The target was an HPt domain-containing protein from Thiothrix.

Target sequence: MTAHSPINATTYAELQEIMADEFAEIIDFFITDTESSLKLLQHCVDTQDSAQVGTICHKLKSSSKIIGAFELAEFTRLLEDYKDHQNQTAAALHISQMREEFSRVLTWLKQQPAIA

Starting nanobody, numbered sequentially along the chain: QVQLQESGGGLVQAGGSLRLSCTTSGRTDDIGLMSWFRQAPGEEREFVGAIIIEPGRTYYADSVKGRFTISRDNAKNTFYLQMNSLKTEDTAVYYCAAFDADLRDGVPTPSVYWGQGTQVTVSS

Predicted complex (target, then binder):
Amino acid sequence: MTAHSPINATTYAELQEIMADEFAEIIDFFITDTESSLKLLQHCVDTQDSAQVGTICHKLKSSSKIIGAFELAEFTRLLEDYKDHQNQTAAALHISQMREEFSRVLTWLKQQPAIA
Amino acid sequence: QVQLQESGGGLVQAGGSLRLSCTTSGRTDDIGLMSWFRQAPGEEREFVGAIIIEPGRTYYADSVKGRFTISRDNAKNTFYLQMNSLKTEDTAVYYCAAFDADLRDGVPTPSVYWGQGTQVTVSS
Repeated sequence: MTAHSPINATTYAELQEIMADEFAEIIDFFITDTESSLKLLQHCVDTQDSAQVGTICHKLKSSSKIIGAFELAEFTRLLEDYKDHQNQTAAALHISQMREEFSRVLTWLKQQPAIA
Repeated sequence: QVQLQESGGGLVQAGGSLRLSCTTSGRTDDIGLMSWFRQAPGEEREFVGAIIIEPGRTYYADSVKGRFTISRDNAKNTFYLQMNSLKTEDTAVYYCAAFDADLRDGVPTPSVYWGQGTQVTVSS
């Protein structure tokens, strides 16, 4: 099911309508912010900074939901639990899931007229 | 269920300032974005600006950039629209809107909640 659409089209269209001419800027910021955040998350897990992992994941979960990337938001929520359990194996899995899902999101976004 | 109430509208002379408030209540945890819109008589509703709650980034229509500022008070669940250097063209009913993009029981039910509106009148 995750293979056919990483973004809920209804949520995406509602965001586009409410943001009007500023929509492309929101999407551009989401992309660059998520790229930066994934690198920082890897560093924070490697150094066991569980508080910072929680903070970054809270932000990414919210931004993923706003654009309709609900699977990315779910993997982000799972990594957020690292602040409570500090399980390095689980964190590595969840970061990998987030990277794979973000790649699917990027591919989908590049196919949309509002981004091109 | 999110309830929105605007306040702070009124009559002001051109060049003056007003601050509008949008107070949120109910299930506010999943609101990711707050927007301000306006509608003048006989016109379509027009985007004014928005704030993405995390990380607090703001966006503005070209017609209001540099004159209007959106901010929030986390302690009060209140969002503000500070309007400076007002022009007669800013006369409208101003609405706040909350964008809730969460899923309910796995069903995508995007919801935009609207306030009742507050009148802003700018006289020459």

All structures and binding effects described here were computed, not measured in an experiment.

## Candidate 1: L33M

For the binder in complex with the target, L33M was predicted to be a strongly affinity-reducing change. In CDR1, the binder's L33 had rested against target M19. The longer methionine also reached target L15 and I18, while binder D102 met target K65. These added contacts did not explain the loss, although a flexible side chain may cost more to hold in place than a branched leucine. The starting design remained the parent sequence.

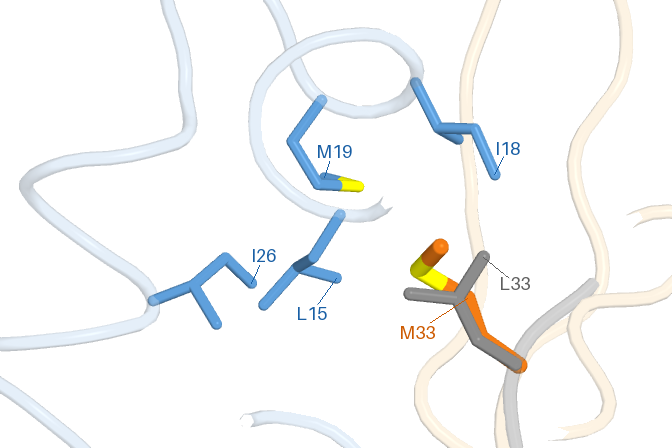
L33M beside target L15, I18, M19 and I26, with the old side chain in gray, the new one in orange and target residues in blue. Only one of the repeated predictions is pictured each time, with dashes for its possible hydrogen bonds; a bond that most other predictions lack is treated as absent in the text.

## Candidate 2: P55Y+Y59V

Predicted binding to the target improved after P55Y+Y59V, a pair of CDR2 replacements. Proline 55 had touched only target F29. Tyrosine kept that contact, extended to target D33, K59 and S63, and hydrogen-bonded to D33 and S63. At binder position 59, the smaller valine held on to target E25 and I26 but gave up M19 and E22.

The new tyrosine looked like the source of the gain, though this candidate alone could not separate the replacements. Both were carried into the new parent sequence.

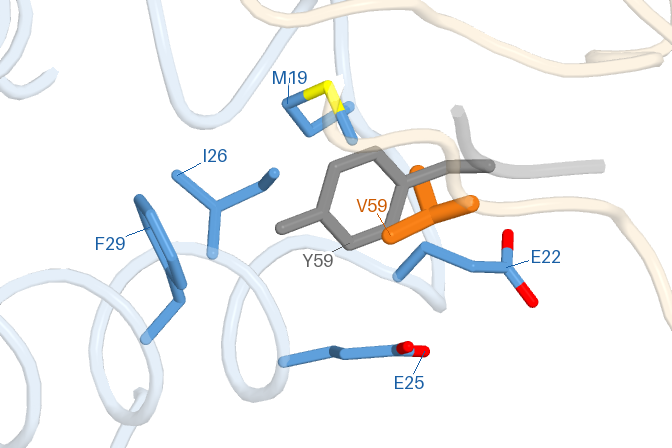
Y59V with target M19, E22, E25, I26 and F29.

## Candidate 3: P110S

With P110S in place, the binder was expected to bind the target better. This CDR3 proline had lain against target T10, T11 and E14. Serine let go of T10 but formed hydrogen bonds to T11 and E14, and binder F99 gained contact with T11. Either the polar bonds or release from proline's rigid ring could have helped. P110S joined the parent sequence.

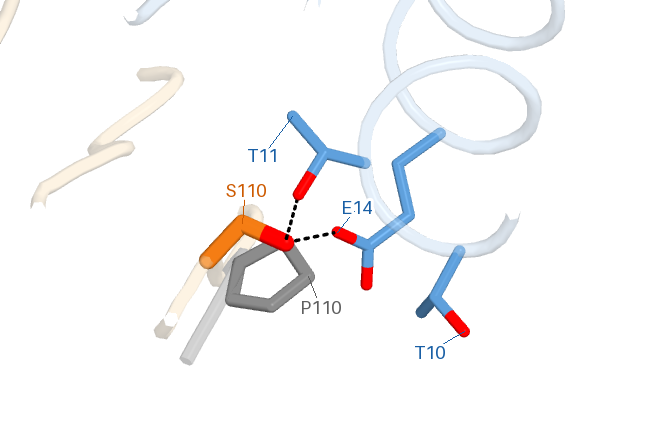
P110S next to target T10, T11 and E14.

## Candidate 4: S111K

Relative to the parent sequence, S111K did not appreciably alter the modelled association with the target. The binder's S111, in CDR3, only grazed target E14, and lysine did the same. Opposite charges might have paired here, but no salt bridge appeared. The replacement was left out.

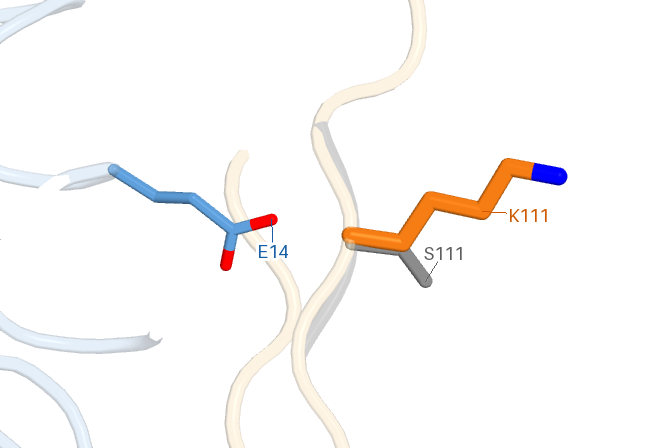
S111K and target E14.

## Candidate 5: S111N

Built from the same parent sequence, the S111N variant was computed to be neither a stronger nor a weaker binder. Asparagine, like serine and lysine, stayed at the fringe of target E14, suggesting that this side chain had little part in the interface. Binder A101 picked up a contact with target F70 to no evident benefit, and serine stayed.

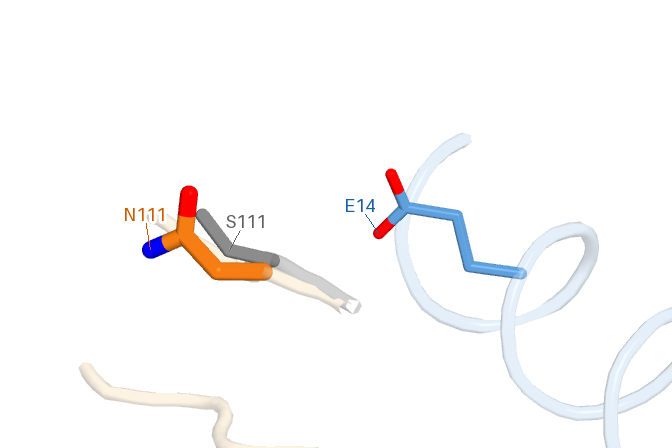
S111N shown with target E14.

## Candidate 6: V59Y

In silico, V59Y raised affinity for the target. In the parent sequence, binder V59 was by now touching target M19, E22 and E25. Restoring tyrosine preserved those contacts and added I26, probably because the broad ring covered this partly hydrophobic patch more fully.

The result also pointed to P55Y as the useful half of the earlier pair. V59Y was kept, so the parent sequence now differed from the start by P55Y+P110S.

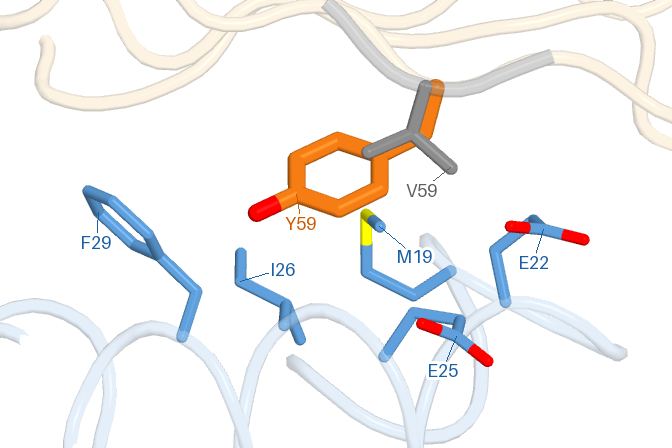
V59Y among target M19, E22, E25, I26 and F29.

## Candidate 7: E54K

In the modelled complex, E54K was an affinity-neutral change. The binder's E54, in CDR2, had leaned on target K59 and S62. Lysine retained both and added a hydrogen bond to target H58. Since reversing the charge made so little difference, charge was probably not decisive here. The parent sequence kept glutamate.

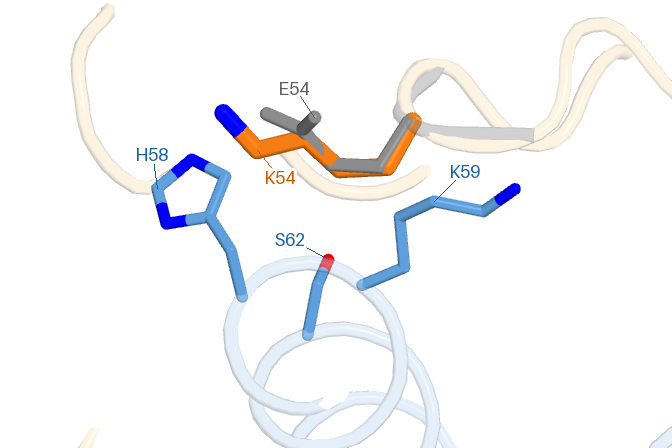
E54K alongside target H58, K59 and S62.

## Candidate 8: S35Y

Computed binding was essentially unchanged after S35Y. The CDR1 serine had touched target I18 and hydrogen-bonded to its backbone. Tyrosine still touched I18 but lacked that bond, while binder F37 and F47 lost contact with I18 and binder L33 lost target M19. The large ring may simply have substituted for the packing it displaced. It was not carried forward.

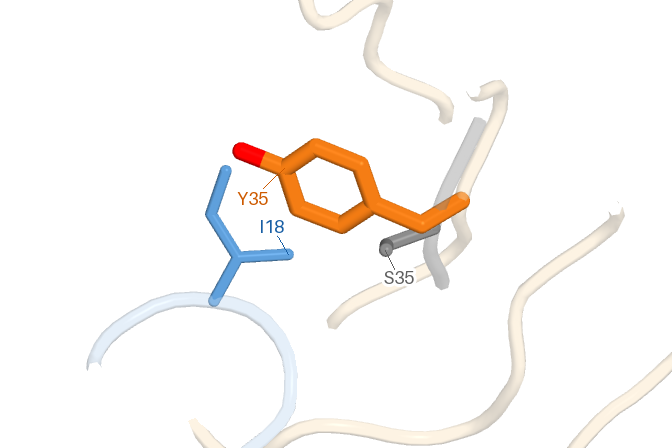
S35Y beside target I18.

## Candidate 9: A97G

With A97G, the binder was predicted to bind the target about equally well. Alanine, at the base of CDR3, had only brushed target I18, and glycine made no lasting contact. Binder L33 slipped away from target M19, and binder S35 lost its hydrogen bond to the I18 backbone, apparently at little cost. Alanine was retained.

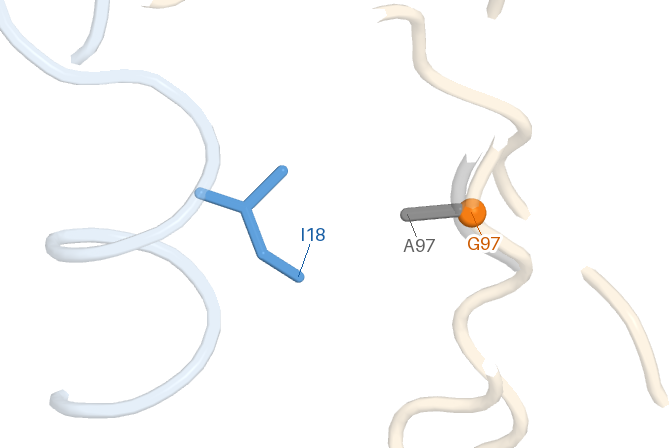
A97G shown with target I18.

## Candidate 10: Y55E

Relative to the parent sequence, Y55E weakened the predicted association with the target. Binder Y55 had spanned target F29, D33, K59 and S63, with hydrogen bonds to D33 and the backbone of K59. Glutamate kept only a contact with K59 and brought its negative charge close to D33. Binder I52 also lost target F29.

Lost aromatic packing and charge repulsion were both plausible causes, and tyrosine stayed in the parent sequence.

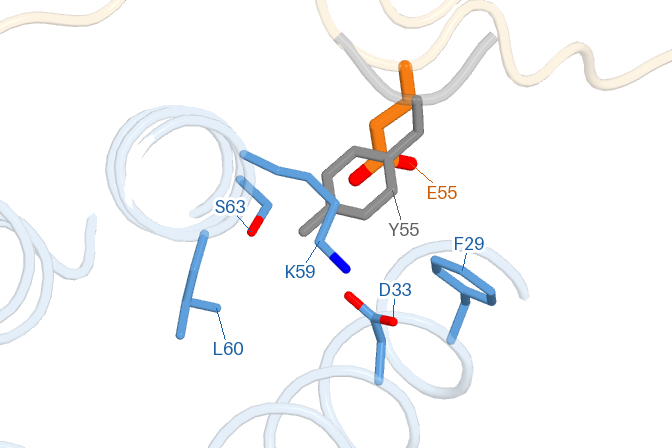
Y55E with target F29, D33, K59, L60 and S63.

## Candidate 11: D102Y

The D102Y variant came out neither stronger nor weaker than the parent sequence in predicted binding. In CDR3, aspartate had formed a salt bridge with target K65, whereas tyrosine merely skimmed K65 and F70. Salt bridges often contribute little when water competes for the charges, which may explain why this one was dispensable. The replacement was not adopted.

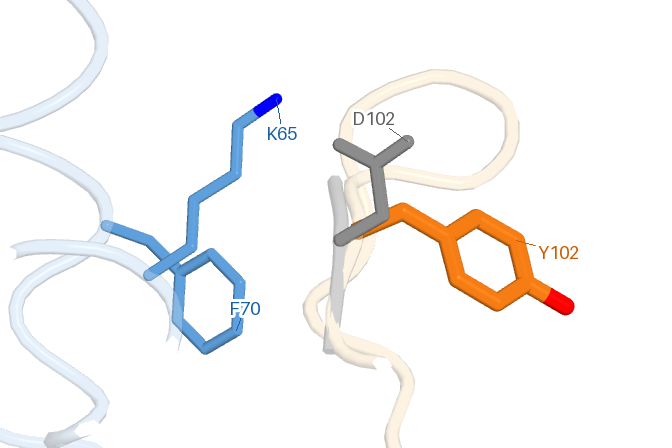
D102Y near target K65 and F70.

## Candidate 12: S110V

In silico, S110V left affinity for the target about where it was. Valine could not reproduce the hydrogen bonds from binder S110 to target T11 and E14, and instead nestled against T10, T11 and E14. Proline had touched these same residues, so the earlier gain may have owed more to removing proline than to adding a hydroxyl. The parent sequence kept serine.

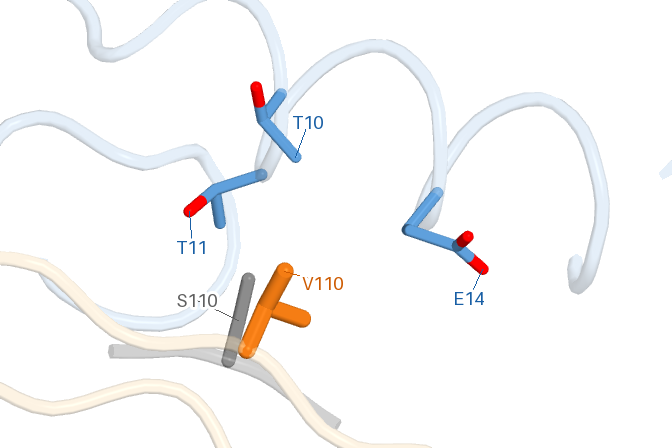
S110V against target T10, T11 and E14.

## Candidate 13: S110A

S110A was predicted to be an affinity-neutral change for the complex. Alanine removed just the serine hydroxyl, exchanging the hydrogen bonds to target T11 and E14 for simple contact with both. With serine, valine and alanine performing alike, a compact residue other than proline seemed sufficient at binder position 110. Serine again stayed.

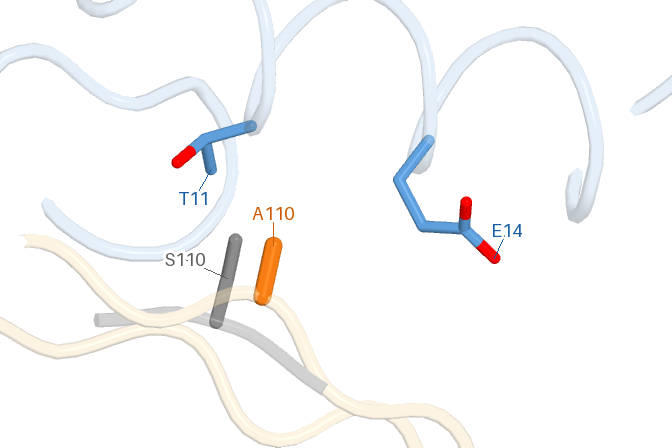
S110A beside target T11 and E14.

## Candidate 14: P108I

Modelled binding to the target held steady after P108I. This CDR3 proline had rested on target F70, and isoleucine reached both F70 and N8. Meanwhile, binder D102 lost its packing against target K65. The shifts may have offset each other, or each may have mattered little, and the parent sequence was left as it was.

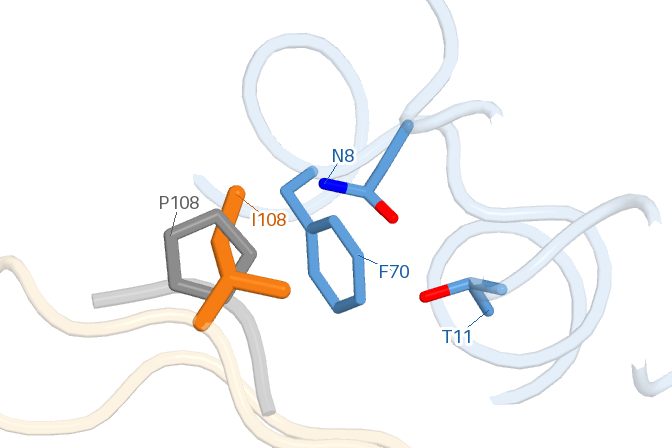
P108I with target N8, T11 and F70.

## Candidate 15: Y55N+S110R

With Y55N+S110R, the binder was expected to bind the target far worse. Asparagine 55 gave up the tyrosine's packing and hydrogen bonds, scarcely reaching target F29. Arginine 110 found no stable partner where serine had bonded to target T11 and E14. Binder I52 also lost its hold on F29.

CDR2 and CDR3 thus lost contacts together, and the damage could not be assigned to either replacement alone. Neither was kept.

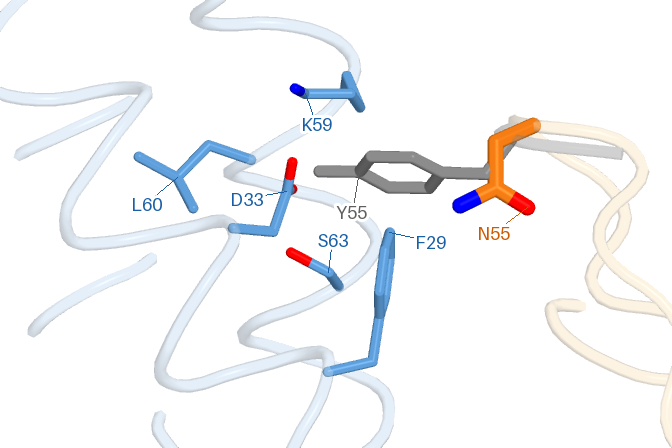
Y55N shown with target F29, D33, K59, L60 and S63.

## Candidate 16: G32K

Compared with the parent sequence, G32K made no real difference to the computed association. The CDR1 glycine had been only marginally in touch with target S62 and I66, while lysine lay along S62, K65 and I66. There was evidently room for a long side chain, but the extra contact brought no predicted advantage. Glycine remained.

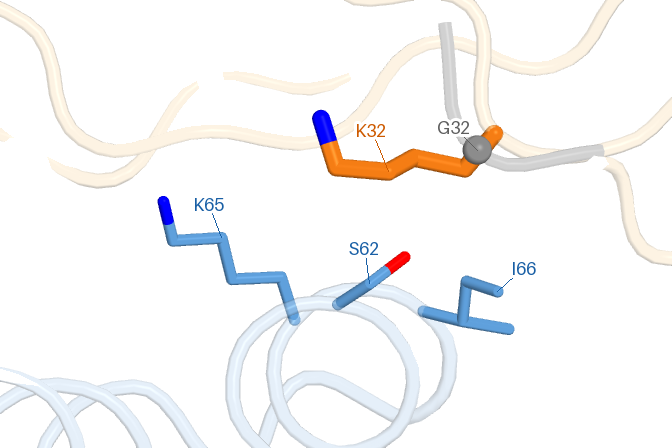
G32K alongside target S62, K65 and I66.

## Candidate 17: L33F+F99Y

Built from the parent sequence, the L33F+F99Y variant was predicted to be the weaker binder. At binder position 33, phenylalanine added target L15 and I66 to leucine's contacts with I18 and M19. In CDR3, tyrosine 99 kept the original ring's contacts with target E14, L15 and I66 and hydrogen-bonded to the backbones of T11 and I66.

Elsewhere, binder S35 and S110 lost their hydrogen bonds to target I18 and T11, respectively, and binder F47 lost I18. Enlarging both side chains may have crowded the same patch, though neither was tested alone. The pair was dropped.

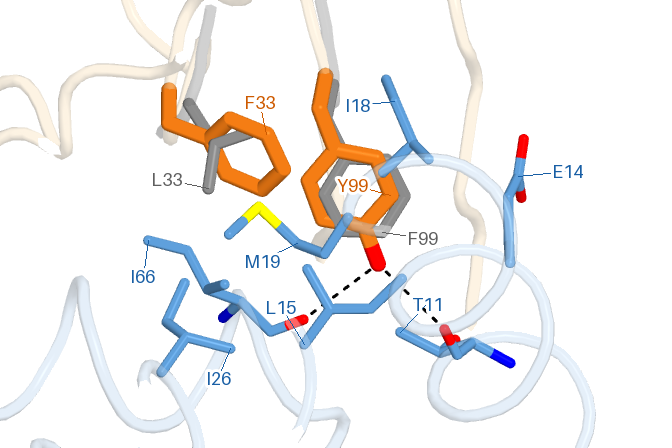
L33F+F99Y among target T11, E14, L15, I18, M19, I26 and I66.

## Candidate 18: M34I+S111K

In silico, M34I+S111K had no appreciable effect on affinity. Neither methionine nor isoleucine at CDR1 position 34 engaged the target consistently, and lysine 111, like the serine it replaced, hardly met target E14. The unchanged contacts fitted the outcome, and neither replacement was taken forward.

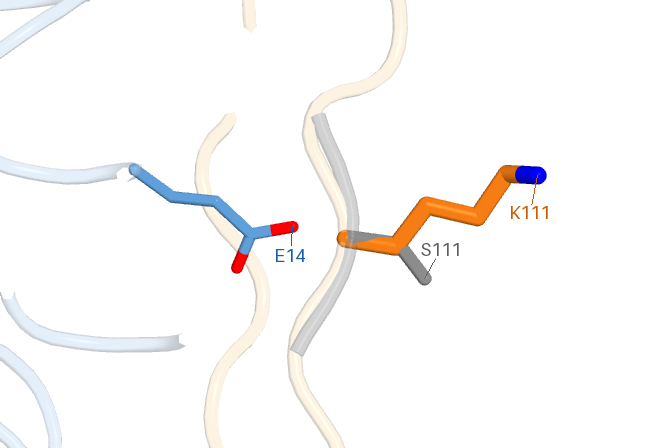
S111K near target E14.

## Candidate 19: L103Y

For the binder in complex with the target, L103Y was computed to be an affinity-neutral change. The CDR3 leucine had sat against target F70. Tyrosine maintained that contact and reached target E74 with a hydrogen bond, while binder Y55 gained one to target S63. The new bonds may only have repaid the cost of taking polar groups out of water. Leucine was retained.

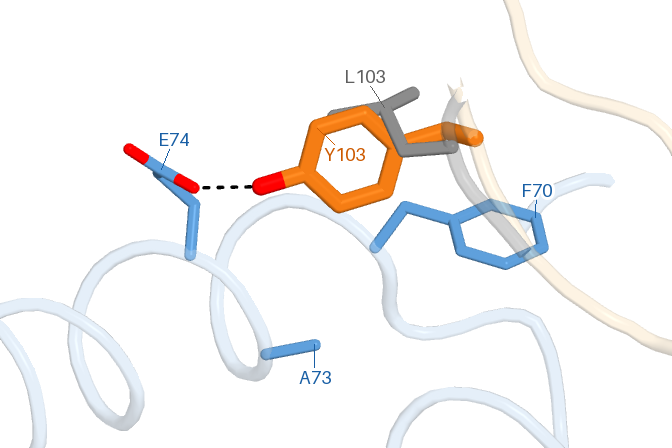
L103Y with target F70, A73 and E74.

## The resulting design

The best design overall was candidate 6, which carried P55Y+P110S and was predicted to bind far better than the starting nanobody. Its interface was modelled with confidence.

Final sequence: QVQLQESGGGLVQAGGSLRLSCTTSGRTDDIGLMSWFRQAPGEEREFVGAIIIEYGRTYYADSVKGRFTISRDNAKNTFYLQMNSLKTEDTAVYYCAAFDADLRDGVPTSSVYWGQGTQVTVSS

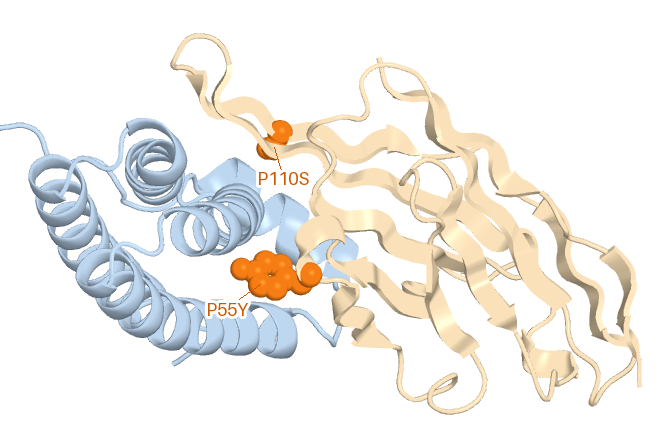
The whole final complex, with the target in pale blue, the binder in pale orange and the side chains changed by P55Y+P110S as orange spheres.

## What this target wants from a binder

The predictions favored tyrosine at binder positions 55 and 59. Y55 combined a ring against target F29 with hydrogen bonding to D33, and Y59 covered target M19, E22, E25 and I26. At binder position 110, facing target T11 and E14, serine was preferred to proline, with alanine or valine serving about as well.

Around these, binder L33, F37, F47, I52 and F99 formed a hydrophobic surface over target L15, I18, M19, I26, F29 and I66. The predictions favored keeping L33 and F99, since L33M and L33F+F99Y both fared worse despite making new contacts. They also argued against an acidic residue at binder position 55 and against Y55N+S110R. Extra contacts from binder positions 32, 54, 103 and 108 were tolerated but added no predicted affinity.